# Mutants of a minibinder against an integrase catalytic domain

The target was an integrase catalytic domain-containing protein from Bacillota.

Target sequence: MIQKKNDCDDKENILNRNFRTTSINQKWCTDITYISTAKEGWTYLASVMDLHSKKIIGYAYDTSMTAKLAVKAVENACLNAKSTKGIILHSDLGIQYTSQKFEACVKAKQMILSFSRKGNPYDNACIESFHSLLKKEEVNHQKYPDFNTARKAVFEYIESWYNRKRIHSTISYMTPQAAHDAT

Starting binder sequence: SKEEILRLLEELLTAIETGSEDTLEKAQRAARALHSNDPEISEMAAELLMAVAQGYGGQAEMARELIEAVRRQ

Structure prediction before any mutation:
């Protein structure tokens, strides 16, 4: 199915003006969402998106919502970049993203932290749109029995479907993976 | 129990209103306690947890709404 417009553009005129890109690895965003499992209860996914390609370039999944989860998602995103120096990493003002541990990680990678303004839900709209798609297209149709089942489903959704098969109008109806590789 | 859950939620509301350092911990406990509840209520608790964690406004109103929903059970 071809999307009409980039979900971020429809929700985030402010974000587009603040986060325009000319190539990959200029601006990333990150956020955490929750996923229900029967055995563990609520579990948590931290995702990192490249704002140019819309690719989910790193993520981490855990039973606890902590600064460690946020750090691991960013570390995973950094594995395939030649350099992370000067990349703007955008997040909300959440406790995980304002923690000393998270800030130390970002500083060590020579990235620049950017935060949503307090009380403005639209400043992080791109990654929120991804989490909404994940819920709408996969998670809300499942009753995961346990953490490992949900983890595998999330992996398949991100790597098989979203990054490699889902086309987006804002990147010329390319998949995020194709758009990422073209840069 | 319902009474224990309501006490936890009232403590969470107080923590939100006073800006207590343990607000996030209380929100996490509430989300865990309500996970197996009615789907609407469990989602309300998870959304409140995310609002607390992300620093969104309206937390006290969300907590009051959640308390009322649990009382109506």
């Amino acid at each position: 199915m071809i999307q009409k417009k980039n979900d971020c553009d429809d929700k985030e005129n402010i974000l587009n003006r603040n986060f325009r890109t000319t190539s990959i690895n200029q601006k990333w965003c990150t956020d955490i969402t929750y996923i229900s499992t029967a055995k563990e209860g609520w579990t948590y996914l931290a995702s990192v998106m490249d704002l140019h390609s819309k690719k989910i370039i790193g993520y981490a999944y855990d039973t606890s919502m902590t600064a460690k989860l946020a750090v691991k998602a960013v570390e995973n995103a950094c594995l395939n970049a030649k350099s992370t120096k000067g990349i703007i990493l955008h997040s909300d003002l959440g406790i995980q993203y304002t923690s000393q541990k998270f800030e130390a990680c970002v500083k060590a990678k020579q990235m620049i932290l950017s935060f949503s303004r307090k009380g403005n839900p639209y400043d992080n709209a791109c990654i929120e749109s991804f989490h909404s798609l994940l819920k709408k297209e996969e998670v809300n149709h499942q009753k995961y029995p346990d953490f490992n089942t949900a983890r595998k489903a999330v992996f398949e959704y991100i790597e098989s479907w979203y990054n490699r098969k889902r086309i987006h109008s804002t990147i010329s109806y390319m998949t995020p993976q194709a758009a990422h590789d073209a840069t | 129990s319902k009474e224990e859950i309501l006490r936890l939620l009232e403590e969470l509301l107080t923590a939100i209103e006073t800006g207590s350092e343990d607000t996030l911990e209380k929100a996490q406990r509430a989300a865990r306690a309500l996970h197996s509840n009615d789907p609407e209520i469990s989602e309300m608790a998870a959304e409140l947890l995310m609002a607390v964690a992300q620093g969104y406004g309206g937390q006290a109103e969300m907590a009051r709404e959640l308390i009322e929903a649990v009382r109506r059970q």

All structures and effects on binding described here are a prediction model's plausible guesses, and none was measured.

## The face opposite target Trp42

With alanine 46 changed to leucine, the binder was predicted to hold the target more loosely than the starting design, which served as the template. Ala46, on helix 3, had rested against target Tyr34 and Trp42. The mutant could not be placed reliably, but those two rings probably left room for little more than a methyl group.

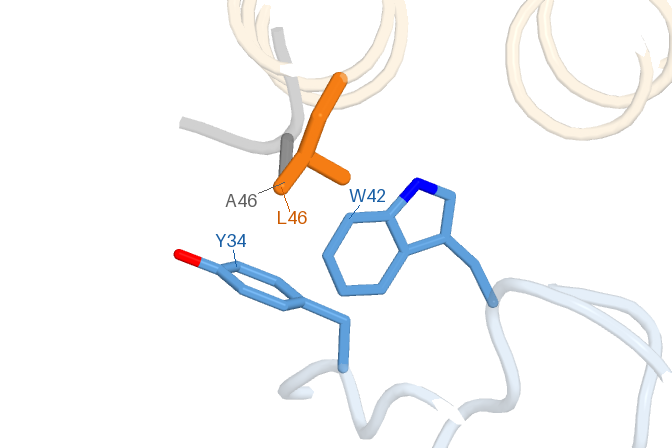
Alanine 46 to leucine, with the old side chain in gray, the new one in orange, and target Tyr34 and Trp42 in blue. Each close-up shows one of several predicted models, with close polar atoms joined by dashes; some don't hold up in repeat predictions, and the text doesn't count them.

Introduced into the template, alanine 31 to glutamate produced a loss in predicted binding. Ala31, on helix 2, had hydrogen-bonded to target Trp42 through its backbone. Glutamate has the same backbone, so I suspect its long, charged side chain hindered the close approach, though there was no dependable complex to inspect.

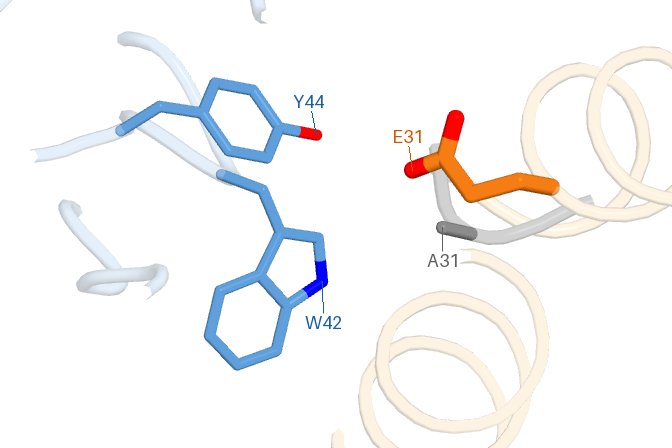
Alanine 31 to glutamate, with target Trp42 and Tyr44.

Against the template, arginine 32 to proline was computed to be weaker. Arg32 had only grazed target Trp42, and the mutant's position on the target was uncertain. Proline lacks an amide hydrogen and could have distorted helix 2 right beside binder Ala31.

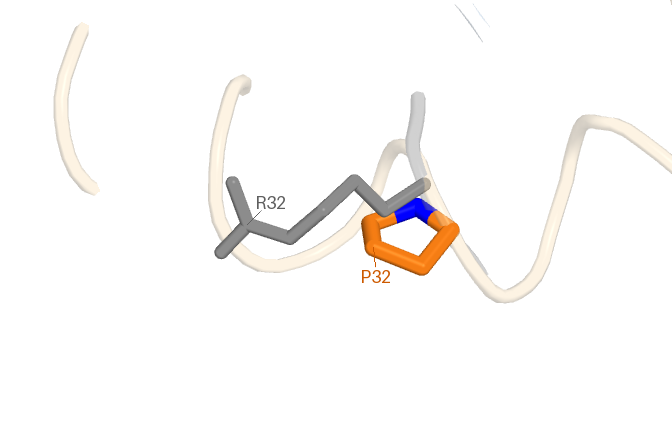
Arginine 32 to proline, with no target residue near enough to be drawn.

When histidine 35 was mutated to valine, modelled binding weakened. From helix 2, His35 had hydrogen-bonded to target Ser36 while lying against Gly41 and Trp42. No trustworthy complex emerged, but valine has neither a polar group nor a flat ring and presumably did both jobs poorly.

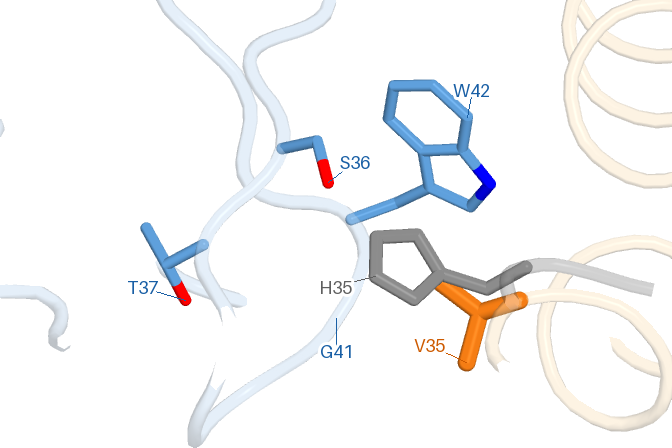
Histidine 35 to valine, with target Ser36, Thr37, Gly41 and Trp42.

For arginine 32 to phenylalanine, the predicted verdict was a loss, with no settled binding mode. Phenylalanine fits a helix far better than proline, so backbone distortion was unlikely to be the whole story at this position. Arginine's faint contact with target Trp42 explained neither result.

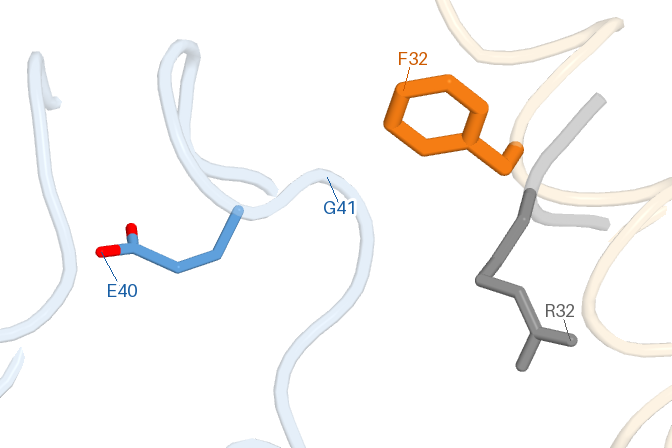
Arginine 32 to phenylalanine, with target Glu40 and Gly41.

The modelled interaction of the alanine 31 to valine mutant lost strength against the template. Its placement was too doubtful to tell whether the backbone bond to target Trp42 survived. With both a charged and a hydrophobic replacement disfavored, size seemed the likelier problem.

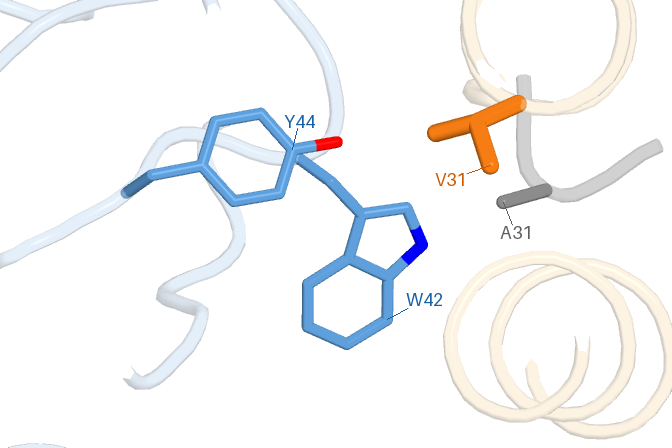
Alanine 31 to valine, with target Trp42 and Tyr44.

With histidine 35 changed to serine, the binder was expected to bind more loosely, and its orientation was unresolved. Serine can form hydrogen bonds, but it may have been too short to reach target Ser36, and it offered little surface to Gly41 and Trp42. Polarity alone was apparently insufficient.

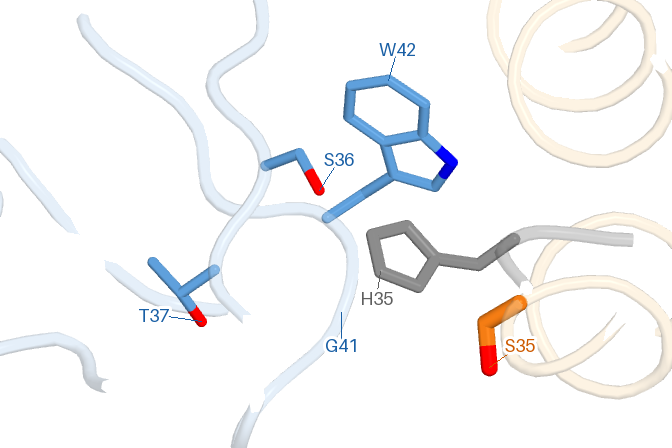
Histidine 35 to serine, with target Ser36, Thr37, Gly41 and Trp42.

## Along binder helix 3

Put into the template, alanine 53 to leucine produced no net change in predicted binding. Leu53 kept alanine's contact with target Met65 and its main-chain hydrogen bond to the backbone of Ile95, and it also reached Gln96. There seemed to be room for a larger residue, but the added contact brought no clear benefit, and the template kept alanine.

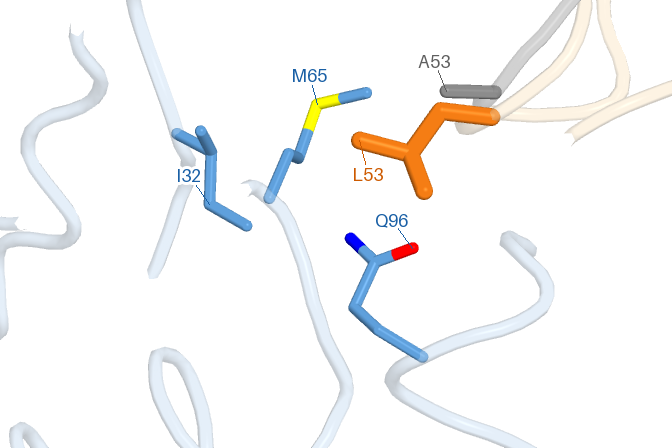
Alanine 53 to leucine, with target Ile32, Met65 and Gln96.

Alanine 46 to glutamine together with glutamine 54 to lysine came out weaker than the template in the prediction. Gln54 had hydrogen-bonded to target Asp31 and leaned on Asp92, and the mutant gave no reliable contacts to compare. Crowding of target Tyr34 and Trp42 by Gln46 would fit the earlier leucine result, but this pair could not apportion the blame.

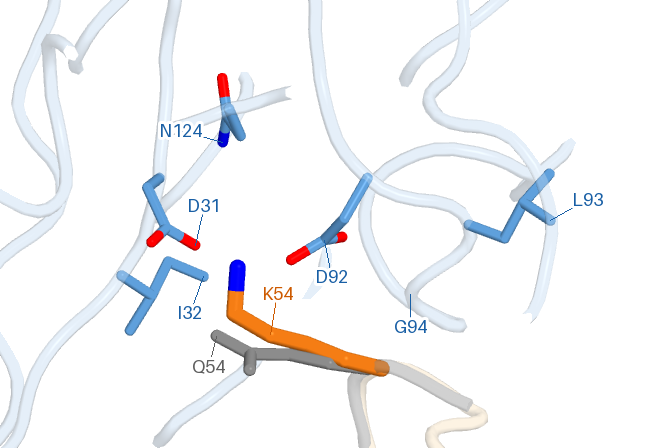
Glutamine 54 to lysine, with the mutant laid onto the template's pose beside target Asp31, Ile32 and Asp92.

When leucine 49 was mutated to isoleucine, predicted binding fell. Leu49 had nestled against target Tyr44 and Met65. The two side chains are isomers, which points to shape: isoleucine branches closer to the backbone and may have met that surface less well. The mutant's geometry was too uncertain to confirm this.

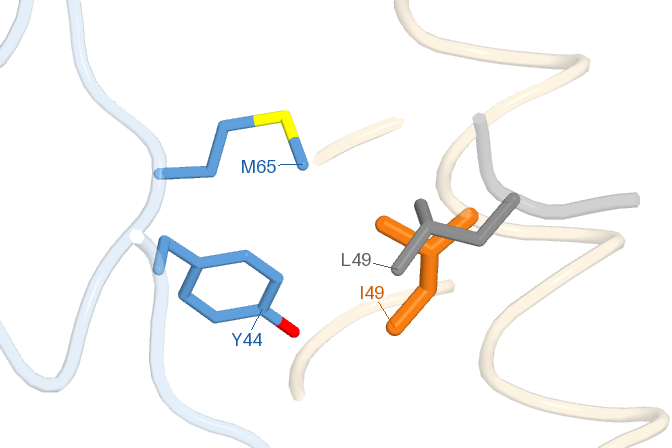
Leucine 49 to isoleucine, with target Tyr44 and Met65.

For methionine 50 to valine, the computed verdict was a loss, without a convincing arrangement of the two chains. Met50 had spanned target Ile32, Tyr34 and Met65. A long, flexible side chain can mold itself to such a hydrophobic patch, whereas valine probably left a gap.

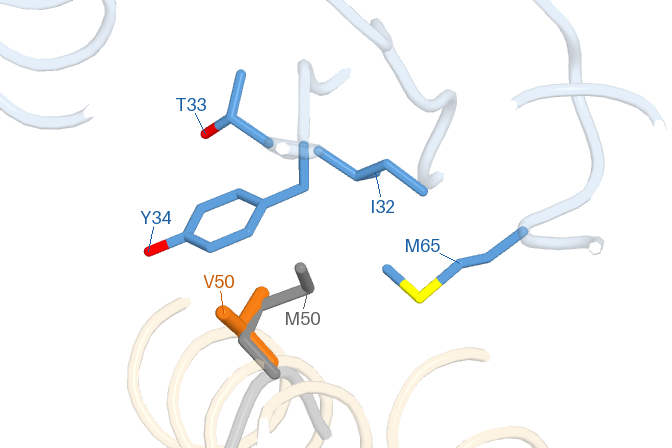
Methionine 50 to valine, with target Ile32, Thr33, Tyr34 and Met65.

## Positions near target Trp42 and Ile95

The serine 42 to phenylalanine mutant made a predicted interaction that fell short of the template's. Binder Ser42, on helix 3, had only brushed target Trp42. Neighboring aromatic rings can stack, but no well-defined complex appeared here, and the added bulk may simply have been in the way.

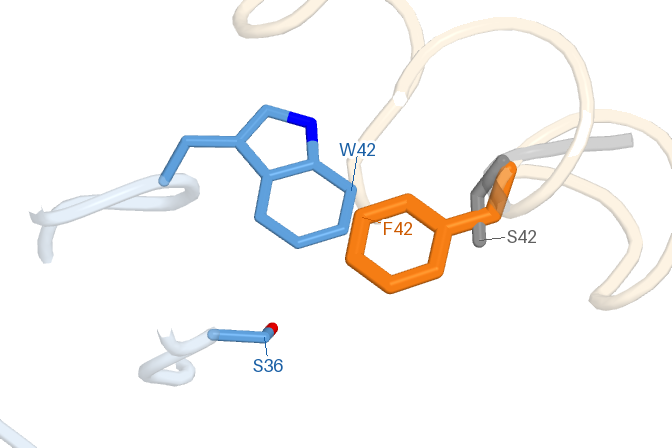
Serine 42 to phenylalanine, with target Ser36 and Trp42.

With leucine 24 changed to glutamate, the binder was predicted to bind much like the template. This helix 2 position stayed in contact with target Ile95 and gained a hydrogen bond to Gln96. The cost of stripping water from a carboxylate may have offset the new bond, and the mutation was not carried forward.

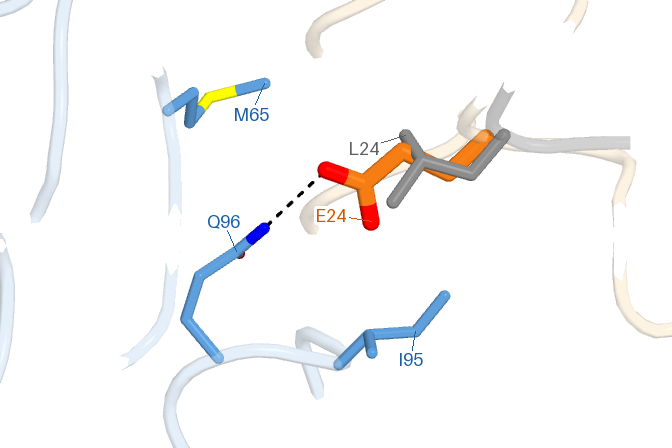
Leucine 24 to glutamate, with target Met65, Ile95 and Gln96.

Introduced into the template, serine 42 to valine produced a drop in modelled binding and left the binder's placement in doubt. Serine's marginal contact with target Trp42 did not account for this. Both replacements were larger and nonpolar, so either its small size or its hydroxyl may have mattered.

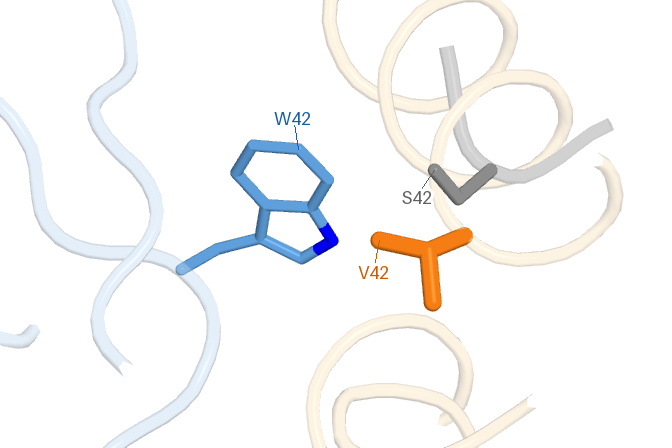
Serine 42 to valine, with target Trp42.

Compared with the template, histidine 35 to leucine was predicted to be weaker, and its contacts could not be established. Leucine approaches histidine in bulk, but its side chain cannot hydrogen-bond to target Ser36. Taken with valine and serine, this suggested that the site favored a polar atom and a flat ring together.

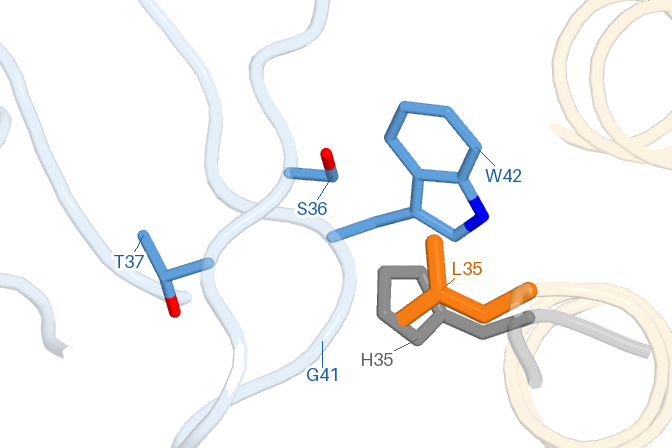
Histidine 35 to leucine, with target Ser36, Thr37, Gly41 and Trp42.

## Target Ile95 and the acidic patch

When leucine 24 to phenylalanine and glutamine 54 to leucine were introduced together, predicted binding improved greatly, and this mutant became the template. Phe24 kept the contact with target Ile95 and extended to Met65, plausibly covering more hydrophobic surface. Leu54 gave up glutamine's hydrogen bond to target Asp31 but still lay against Asp92. The ring is a tempting explanation, although neither mutation was tried alone and the gain belongs to the pair.

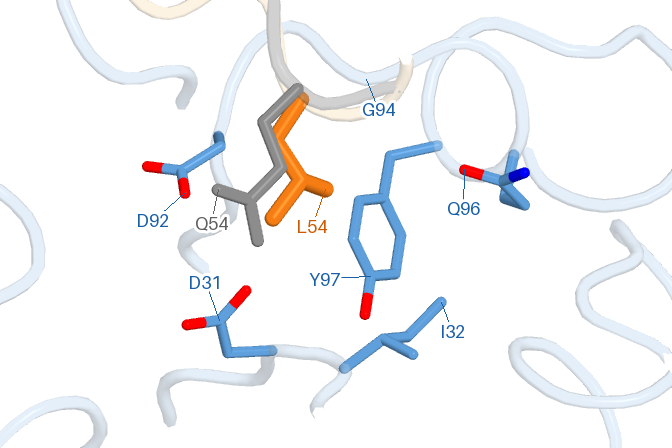
Glutamine 54 to leucine, with target Asp31, Ile32, Asp92, Gly94, Gln96 and Tyr97.

For tyrosine 56 to histidine, the predicted verdict was a gain, and the mutation joined the template. Tyr56, in a binder loop, had by then been hydrogen-bonding to target Asp92 and Glu128 and resting against Asp92. His56 kept only the bond to Asp92, so the contacts did not explain the improvement. A smaller ring able to take up a proton might suit these acidic surroundings, but that is conjecture.

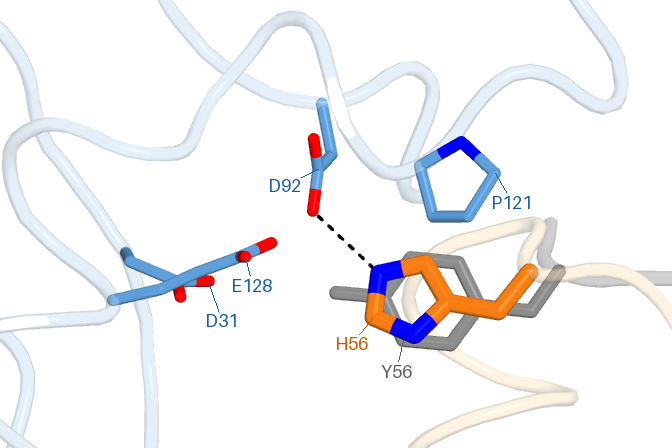
Tyrosine 56 to histidine, with target Asp31, Asp92, Pro121 and Glu128.

The modelled interaction of the leucine 54 to lysine mutant gained strength over the template, and the mutation was kept. With His56 present, Leu54 had merely skimmed the target around Asp31, Ile32 and Asp92. Lys54 formed a salt bridge with Asp31, hydrogen-bonded to the backbone of Ile32 and lay along Asp92. Placing a positive charge among these acids apparently outweighed two losses elsewhere: binder Met50's contact with target Thr33, and binder His56's bond to target Asp92. The result also cast suspicion on Gln46 in the earlier double mutant containing Lys54, although the backgrounds differed.

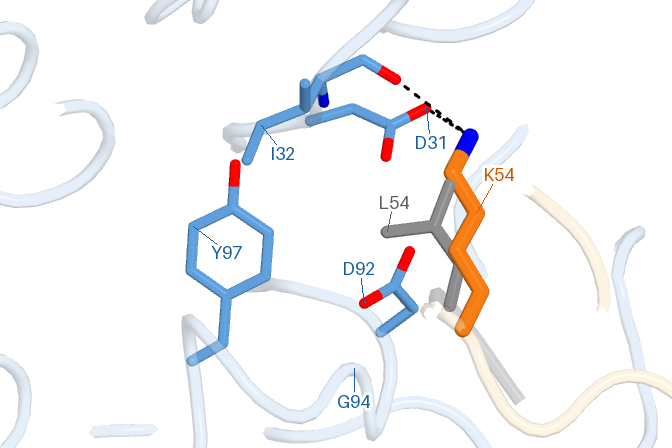
Leucine 54 to lysine, with target Asp31, Ile32, Asp92, Gly94 and Tyr97.

## The whole interface

The best design of the series carried Phe24, Lys54 and His56. It was predicted to bind far better than the start, and its interface was modelled with confidence.

Final binder sequence: SKEEILRLLEELLTAIETGSEDTFEKAQRAARALHSNDPEISEMAAELLMAVAKGHGGQAEMARELIEAVRRQ

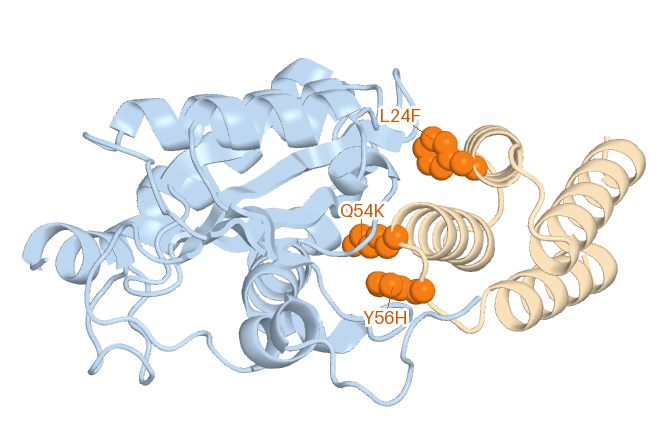
The final complex, with the target in pale blue, the binder in pale orange, and side chains that differ from the start as orange spheres.

The predictions favored a binder that fitted closely around target Trp42 and Tyr34, with small alanines at positions 31 and 46 and a histidine at 35 that could both pack and hydrogen-bond to target Ser36. Binder Glu43 and Glu47 also hydrogen-bonded to target Tyr34 in the final complex, though neither was varied.

Around target Met65 and Ile95, they favored hydrophobic side chains of particular shapes: leucine at 49, methionine at 50 and, on the evidence of a double mutant, phenylalanine at 24. Position 53 supplied a backbone hydrogen bond and accepted either alanine or leucine. At the acidic patch of target Asp31 and Asp92, lysine was preferred to leucine at 54, and histidine to tyrosine at 56.

The changes to avoid, by these predictions, were added bulk at binder positions 31, 42 and 46, beta-branched replacements at 49 and 50, loss of His35, and proline or phenylalanine in place of Arg32. Binder Arg32 and Ser42 hardly met the target, yet every replacement tried there lowered predicted binding, so a sparse contact did not make a position free to change.